# Tuning a nanobody against a hemerythrin-like protein

The target is a hemerythrin-like domain-containing protein from Oceanospirillales, possibly just one domain of the full protein. The binding site is mostly helical surface, with loops at its edges.

Target sequence: MANQLNPSVIPQVALDFMNEDHGEAVELVNQLLIAIESDSSTKVSELLKAFFEHNQEHFAREEEQMIRVNFPPYSCHKGEHERVLEEMKTVISEWEASEDRSALQSYLTDTVANWLVNHISTMDTVTAMFVRQHS

Starting nanobody: QVKLQESGGGLVQPGESLTLSCAVSVRIEDFGLIGWYRQAPGKQREMVASIIDGDYTVYLDSVKGRFTVSRDNTKNTVKLQMNSLKPEDTAIYYCNAGESFGARGEHYWGQGTQVTVSS

The predicted pose of the binder on its target:
């Protein structure tokens, strides 16, 4: 049985598009966890690329809103997005070299899951509220 | 190790006031985000009030005008003044501090203080 992220632990924020994007990110993580257990390495690779692209696009949508309202800690928030995308690129590269399912599972269940909850609860929550109140 | 400790919770009647205090074990100027969250039974944790970069405050709509967040840099404390309390404000209130200049994404939570407003 795959270790699944419980969507209910992901906080809702003040902007609907962010909640939709966060929900899709959780769905992709859970699809990956299932695929790691029981699908081909090709399927896992496809889902990893979809996960990277989804987050890249989601971060860009958030950053556009932060720029539009002149969000004061924009550089710090964008910097964390850049760090996460670089980490994800490294993980994808390591997966393609070794197909280490255990390492990828740990990344998703520990690193990604913890980051999503913490980032959404703090930076995204404040960002979404600020954007709504200054729109 | 950064420690956050909340105090000031309790049982009050509707319309009364409480002041919550959060003692932080390090300089609070090092945090870009610091503030208060709450979690009612069966609900998700929600942001109540936050201070951004020391200059900007953001409030949950349902508390705006009733709650005020403030900080005292010399005492390393963050306070939440809660006026005109309603039964809907009943929750565990958590102090949160995170994302300082130069710090990597670390976020710290207190253990929480219970606020109960009688119905």
């Amino acid at each position: 049985m795959a270790n699944q992220l419980n969507p209910s632990v992901i906080p809702q924020v003040a902007l609907d598009f962010m909640n939709e994007d966060h929900g899709e990110a959780v769905e992709l993580v859970n699809q990956l966890l299932i695929a790691i257990e029981s699908d081909s390495s090709t399927k896992v690779s496809e889902l990893l690329k979809a996960f990277f692209e989804h987050n890249q696009e989601h971060f860009a949508r958030e950053e556009e809103q932060m720029i539009r309202v002149n969000f004061p800690p924009y550089s710090c928030h964008k910097g964390e997005h850049e760090r996460v995308l670089e980490e994800m690129k490294t993980v994808i590269s390591e997966w393609e070299a070794s197909e280490d399912r255990s390492a990828l599972q740990s990344y998703l269940t520990d690193t990604v899951a913890n980051w999503l909850v913490n980032h959404i609860s703090t930076m995204d929550t404040v960002t979404a509220m600020f954007v709504r109140q200054h729109s | 190790q950064v420690k956050l400790q909340e105090s000031g919770g309790g049982l009050v009647q509707p319309g009364e006031s409480l002041t919550l205090s959060c003692a932080v074990s390090v300089r609070i100027e090092d945090f870009g985000l610091i503030g208060w969250y709450r979690q009612a039974p069966g609900k998700q944790r929600e942001m109540v009030a936050s201070i951004i970069d020391g200059d900007y405050t953001v409030y949950l709509d349902s508390v705006k005008g009733r709650f005020t967040v403030s900080r005292d840099n010399t005492k390393n404390t963050v306070k939440l003044q809660m006026n005109s309390l309603k039964p809907e404000d009943t929750a565990i209130y958590y102090c949160n501090a995170g994302e300082s200049f130069g710090a990597r994404g670390e976020h710290y939570w207190g253990q929480g203080t219970q606020v109960t407003v009688s119905s």

Numbering is sequential along each chain, with no antibody scheme. All structures and outcomes here are computed, and none is measured in the lab.

On the target, one helical stretch presents Thr122, Met123, Val126, Met129, Phe130 and Gln133. Another presents Cys76, Glu80 and Arg83, next to a loop containing Pro72 and Pro73. The nanobody meets this site with all three CDRs and part of its framework. Every replacement is in the nanobody, and each variant is compared with the template, meaning the best design up to that point.

## CDR2 and CDR3 on the helical face

The first variant combines Val58 to Ile in CDR2 with His107 to Phe in CDR3, and predicted binding is improved. Ile58 lies against the target's Met129 and Phe130, as valine does, but has an extra carbon to offer. Phe107 gives up histidine's hydrogen bond to target Thr122 while still resting on that residue. More nonpolar surface probably suits this face, though the pair does not show how the credit divides. Both replacements enter the template.

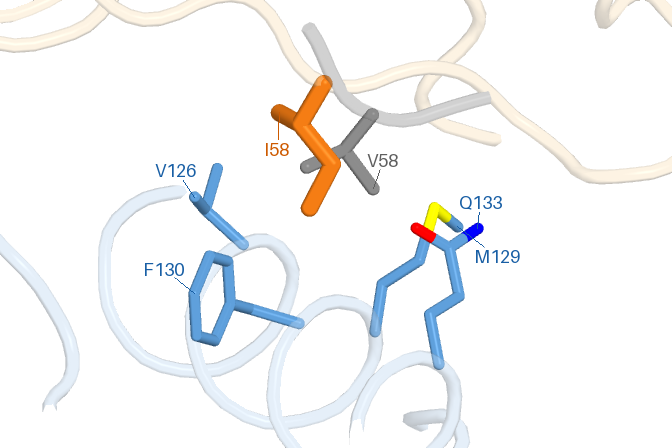
Val58 to Ile beside target Val126, Met129, Phe130 and Gln133, with the old side chain gray, the new one orange and the target's residues blue. The close-ups each come from a single predicted structure, whose polar contacts are dashed; the text follows the consensus of the predictions, so the two can differ.

With Gly102 to Tyr and Phe107 to Leu, both in CDR3, the modelled interaction gets weaker. Tyr102 reaches the target's Cys76 and Met123, where glycine only grazes Met123. Leu107 keeps target Thr122 and adds Asn118. Extra contacts need not mean a better fit: losing the ring at 107 or the flexibility at 102 could outweigh them. The template stays.

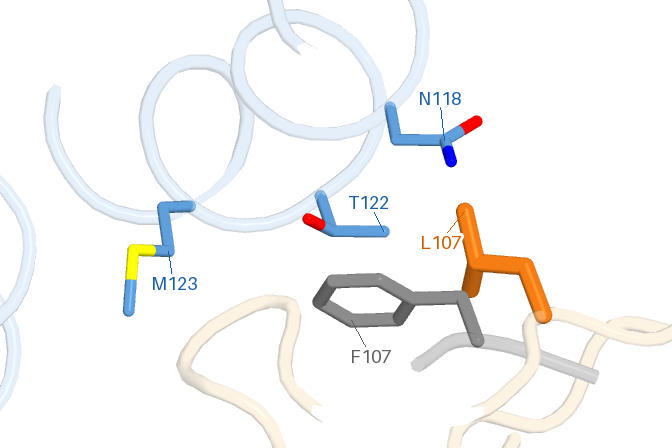
Phe107 to Leu, with target Asn118, Thr122 and Met123.

## Around the target's Cys76

Gly32 to Phe, alone in CDR1, brings a predicted gain. Glycine has no stable contact, whereas the ring settles against target Pro73, Cys76 and Met123. A proline ring and sulfur-containing side chains make good partners for an aromatic group, so Phe32 probably fills an underused hydrophobic spot. The nanobody's Phe101 loses its contacts with target Phe71, Pro73 and His77, but the trade is favorable and Phe32 is carried forward.

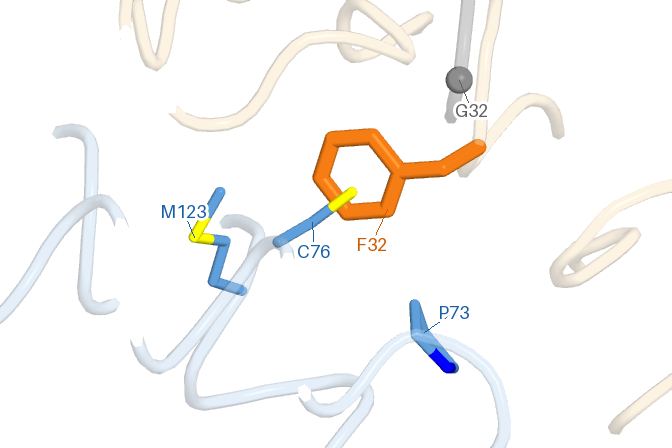
Gly32 to Phe, with target Pro73, Cys76 and Met123.

Ser100 to Asp in CDR3 leaves predicted binding essentially unchanged. Aspartate leans on target Cys76, which serine only brushes, but its charge finds no partner. Ser100 is retained.

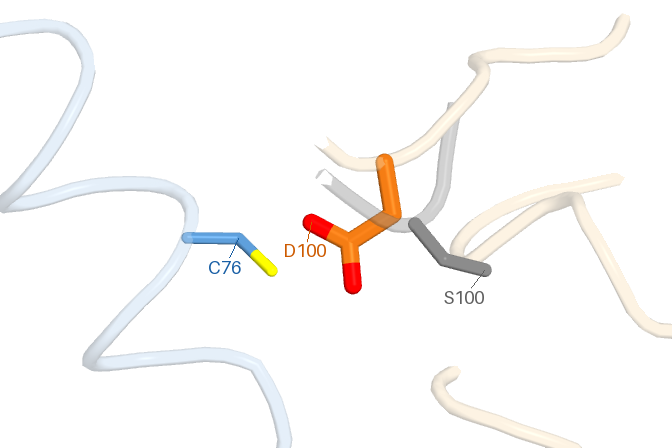
Ser100 to Asp beside target Cys76.

## The patches at target Phe130 and Thr122

Reverting Ile58 to Val gives a variant that underperforms in silico. Isoleucine in this template spans the target's Met129, Phe130 and Gln133, while valine holds only Phe130. The nanobody's Asp61 also loses its hydrogen bond to target Gln133. This isolates position 58 and suggests that the extra carbon helps cover the helix. Ile58 stays.

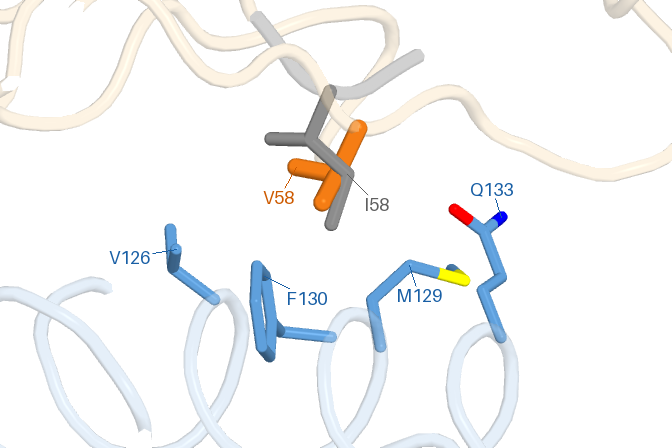
Ile58 to Val, with target Val126, Met129, Phe130 and Gln133.

Pairing Tyr56 to Arg in CDR2 with Gly102 to Phe makes little difference to the prediction. Tyrosine lies against target Phe130 and His134 and hydrogen-bonds to the latter, whereas arginine only skims Pro72 and Phe130. Phe102 finds no lasting contact. Unless the replacements offset each other, the tyrosine's contacts seem dispensable. Neither is adopted.

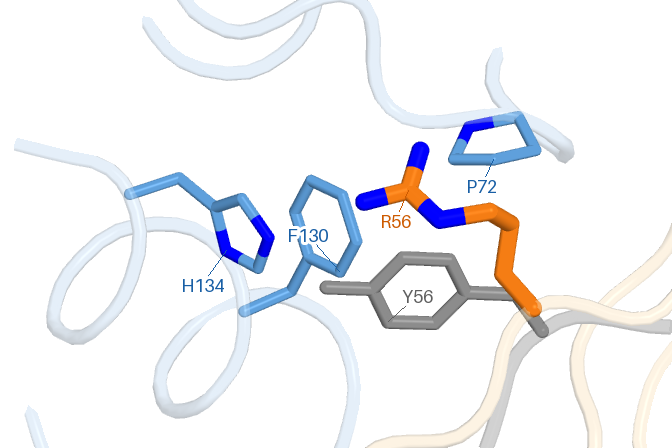
Tyr56 to Arg, with target Pro72, Phe130 and His134.

Gly102 to Val together with Phe107 to Leu produces a large predicted loss. Val102 has no steady partner. Phe107 in this template covers the target's Thr122 and Met123, but leucine sits on Asn118 and Thr122, leaving the methionine. That lost hydrophobic contact is a plausible cause, although a β-branched valine could also strain the loop. Both are discarded.

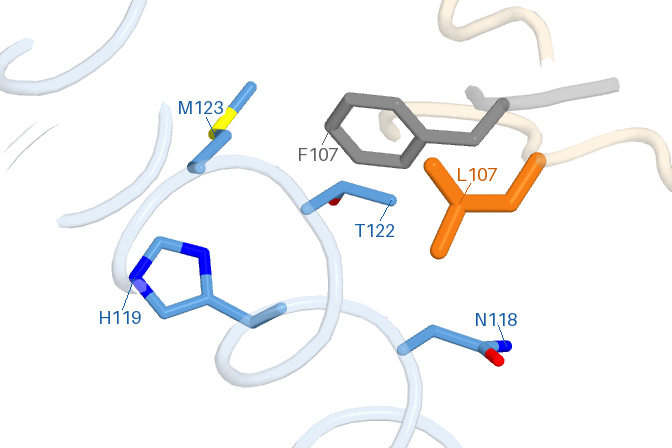
Phe107 to Leu, with target Asn118, His119, Thr122 and Met123.

## The target's proline loop and the Arg83 side

The next variant has Asp53 to Gly in CDR2 and Ala103 to Gly in CDR3, and it outperforms the template in silico. Asp53 rests on target Pro72, which glycine hardly touches. Position 103 remains in only glancing contact near target Glu80 and Arg83. Meanwhile, the nanobody's Ile52 gains target Phe130 and its Tyr56 gains Pro72. The glycines may let their loops settle more comfortably, though neither can be credited alone. Both are carried forward.

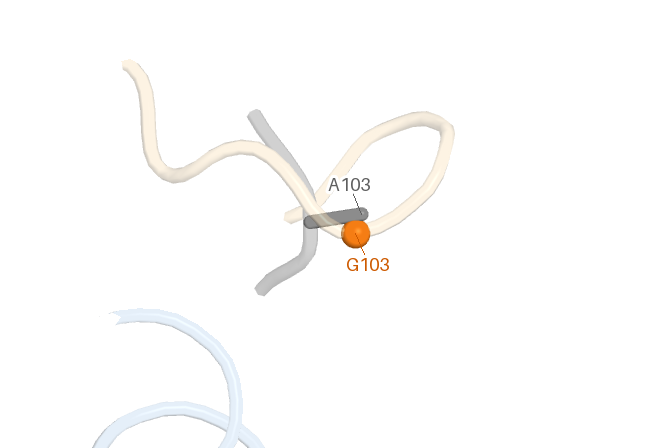
Ala103 to Gly, with no target residue close enough to be drawn.

Phe32 to His, combined with Tyr59 to Ile in CDR2, is far inferior by the score. The smaller, more polar histidine keeps target Cys76 but loses Pro73 and Met123. Tyr59's backbone hydrogen bond to target Gln133 also disappears, and isoleucine is left just brushing the helix. Either replacement could be responsible, since both give up contacts. The template keeps Phe32 and Tyr59.

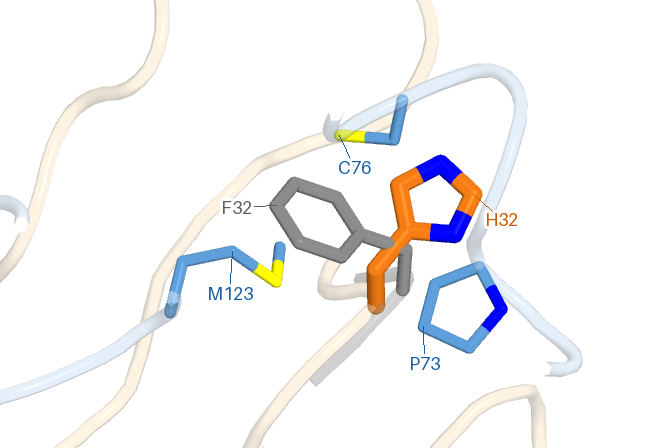
Phe32 to His, with target Pro73, Cys76 and Met123.

Gly103 to Tyr plus Phe107 to Asp sharply reduces predicted binding. Tyr103 makes no stable contact. Asp107 hydrogen-bonds to target Thr122 and touches Asn118, but abandons Met123, and the nanobody's Glu99 ends up near the like-charged target Glu80. A hydrogen bond may be poor compensation for a ring here, though the tyrosine could share the blame. Neither is kept.

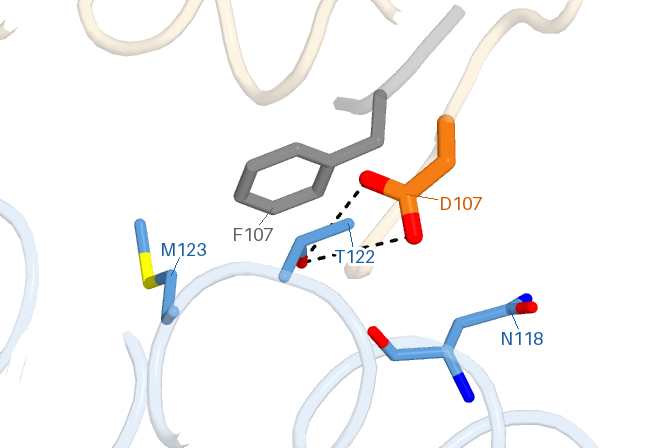
Phe107 to Asp, with target Asn118, Thr122 and Met123.

With Arg104 to Gly alone in CDR3, the modelled interaction gets much weaker. Arg104 sits near the target's Arg83, so removing it might look like relief from charge repulsion. However, it also lies against that side chain, and arginines can stack despite their charge. Glycine loses this packing, and the backbone hydrogen bond from nanobody Gly105 to target Glu80 goes too. Arg104 probably helps hold this part of the loop in place, and it stays.

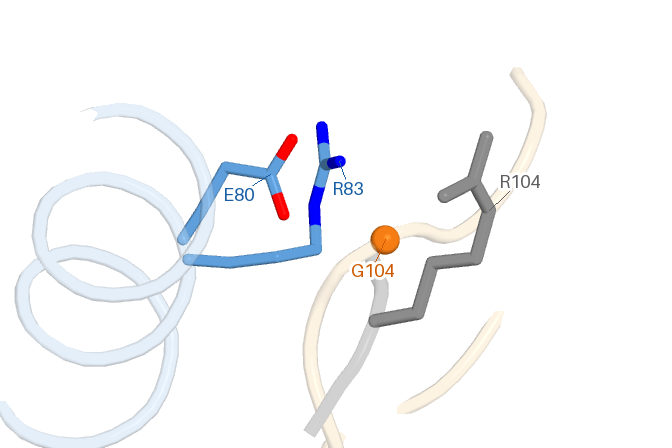
Arg104 to Gly, with target Glu80 and Arg83.

Predicted binding is reduced by Gly53 to Arg. Like glycine, arginine only grazes target Pro72 and Pro73, so its bulk and charge gain nothing there. The nanobody's Tyr56 loses its contacts with target Phe130 and His134, but those seemed dispensable earlier, so the contacts do not fully explain the result. Gly53 is retained.

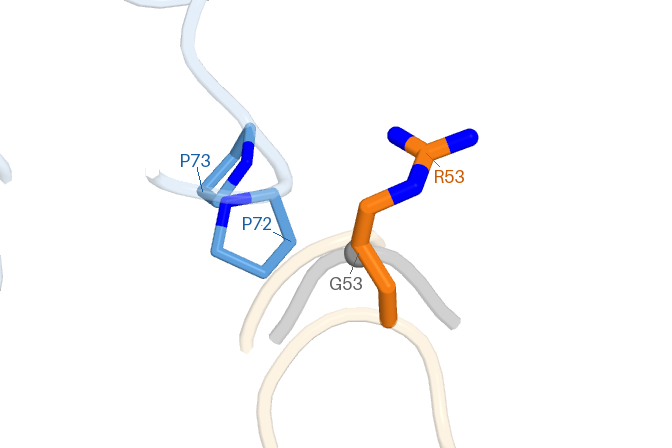
Gly53 to Arg beside target Pro72 and Pro73.

A variant carrying Gly53 to Ala and Gly103 to Lys is inferior by the score. Ala53 gains a contact with target Pro73, while the neighboring Ile52 trades target Pro72 for Phe71. Lys103 finds no steady partner, even with the acidic target Glu80 in the area. Reduced backbone freedom in either loop is a possible cause. The template keeps both glycines.

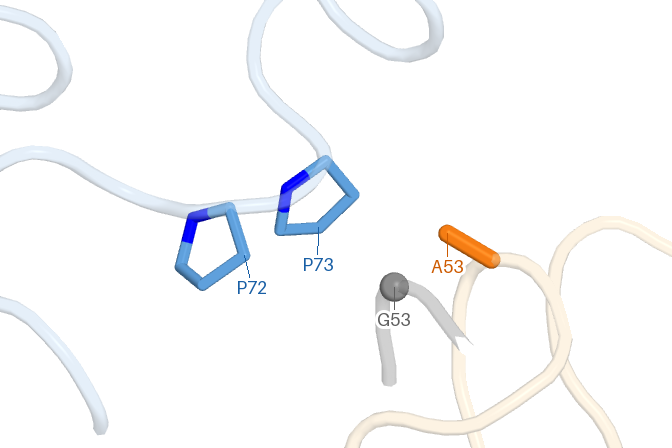
Gly53 to Ala beside target Pro72 and Pro73.

## CDR3 between target Glu80 and Thr122

Arg104 to Ala with Phe107 to Leu leads to a steep predicted loss. Alanine is too short to reproduce the packing on target Arg83, and Leu107 again takes Asn118 in place of Met123. The nanobody's Ile52 also slips off target Pro72 and Phe130, suggesting that the disturbance reaches beyond CDR3. Both replacements are dropped.

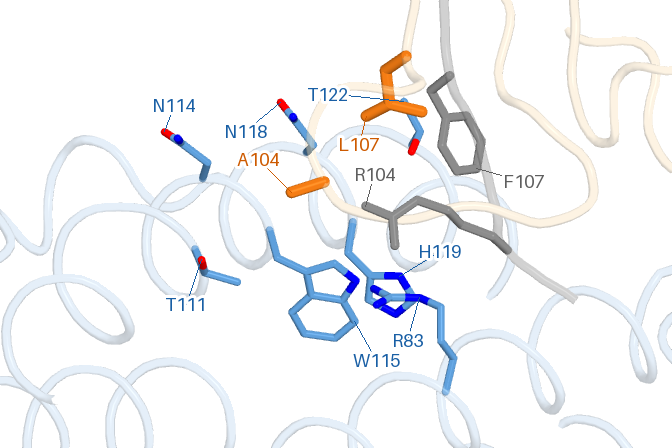
Arg104 to Ala and Phe107 to Leu, with target Arg83, Thr111, Asn114, Trp115, Asn118, His119 and Thr122.

Gly105 to Ala, a single replacement in CDR3, makes the modelled interaction stronger. The backbone hydrogen bond to target Glu80 survives, and alanine now packs against that same residue. Its methyl group probably adds surface, and may steady the loop, without disturbing the existing geometry. Ala105 joins the template.

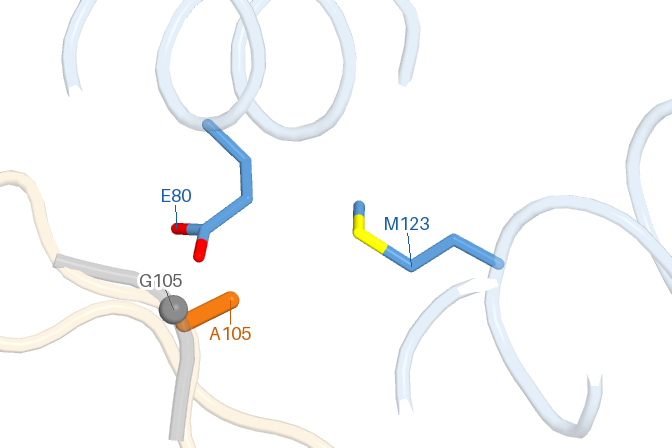
Gly105 to Ala, with target Glu80 and Met123.

The combination of Arg104 to Gly and Phe107 to Arg underperforms badly in silico. Gly104 has no lasting contact. Arg107 hydrogen-bonds to target Thr122 and the backbone of Asn118, but loses Met123. Since Gly104 is already very costly alone, the clearest reading is that these new hydrogen bonds cannot rescue it. The template stands.

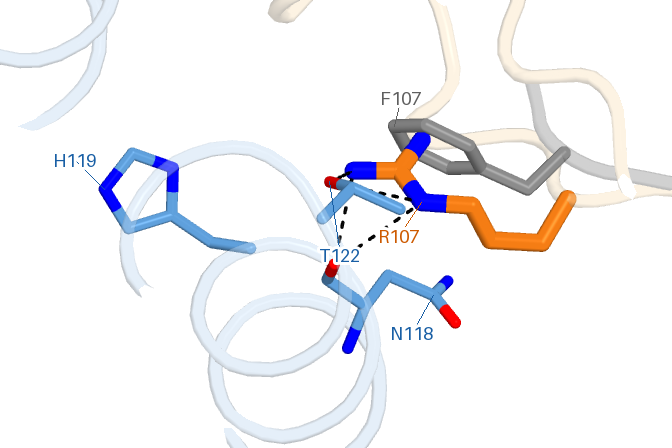
Phe107 to Arg, with target Asn118, His119 and Thr122, and the old binder laid onto the new pose.

## CDR2 beside the target's Pro72

With Gly53 to Asp and Ser100 to Asn, predicted binding stays about level. Asp53 rests on target Pro72 and Pro73, and Asn100 on Cys76, while the nanobody's Ile52 loses target Val126. Aspartate's return at no apparent cost hints that Gly103 supplied the earlier gain from the glycine pair, but Asn100 and the altered template leave that uncertain. Neither replacement is adopted.

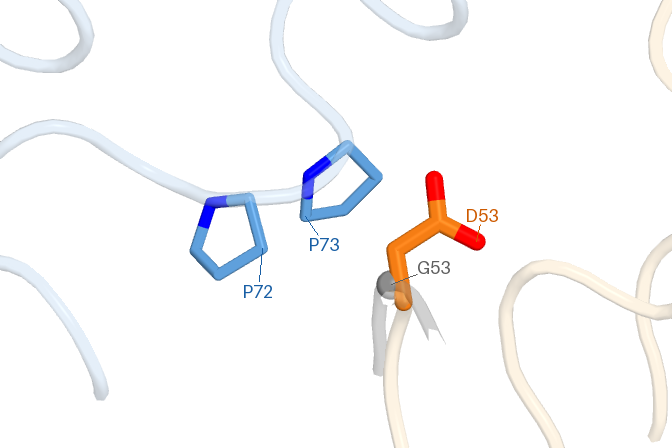
Gly53 to Asp beside target Pro72 and Pro73.

Tyr56 to Val is roughly neutral by the score. Both side chains lie against target Pro72, so this contact apparently needs no aromatic ring. That agrees with the tolerance seen for arginine here, and Tyr56 stays.

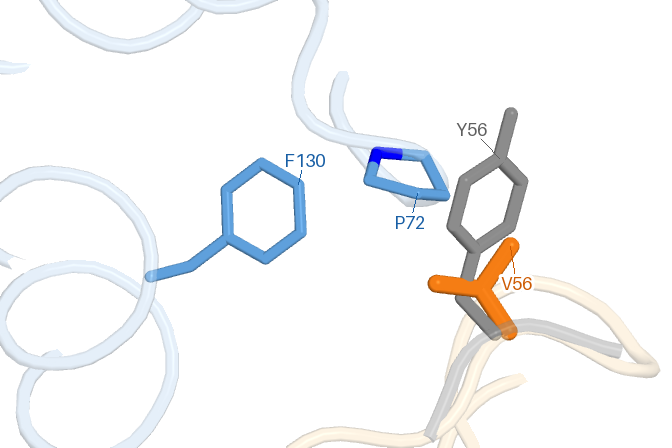
Tyr56 to Val, with target Pro72 and Phe130.

## The whole interface

The best design overall is the template carrying Ala105. It differs from the start by Gly32 to Phe, Asp53 to Gly, Val58 to Ile, Ala103 to Gly, Gly105 to Ala and His107 to Phe. Its predicted binding is greatly improved, and its interface is modelled with confidence.

Final nanobody: QVKLQESGGGLVQPGESLTLSCAVSVRIEDFFLIGWYRQAPGKQREMVASIIGGDYTIYLDSVKGRFTVSRDNTKNTVKLQMNSLKPEDTAIYYCNAGESFGGRAEFYWGQGTQVTVSS

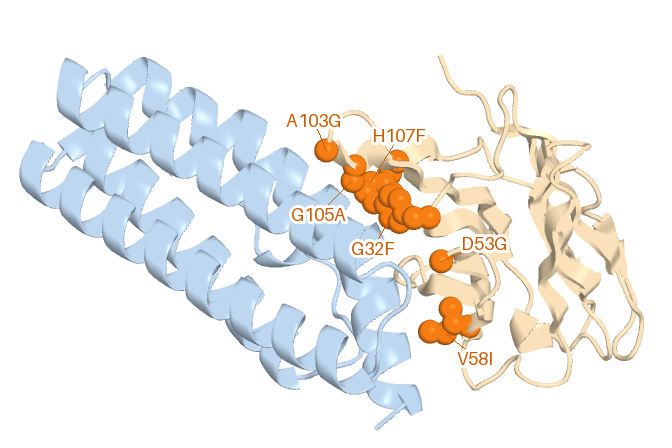
The whole final complex, with the target pale blue, the binder pale orange and the side chains that differ from the start as orange spheres.

The predictions favor a nanobody that covers the target's hydrophobic surface. Phe32 fits against target Pro73, Cys76 and Met123, and Ile58 covers target Met129 and Phe130 better than valine does. Phenylalanine also looks preferable at 107, on target Thr122 and Met123. Every variant that replaces it fares worse, although each carries a second replacement.

At the target's charged edge, the predictions favor the long side chain of Arg104 against target Arg83, and the small Ala105 against target Glu80. Ile52 lies across the target's proline loop and helix, while Tyr37, Tyr59 and Asp61 supply polar links to target Ser121, Gln133 and Arg132. None of those nanobody residues is varied alone, so their importance is inferred mainly from the structure.

Positions 56 and 100 appear tolerant, while glycine looks the safest choice at 53, 102 and 103. The predictions argue against arginine at 53, against large side chains at 103, and against trading the rings at 32 and 107 for polar groups. They also warn against removing Arg104 merely because it faces a like charge.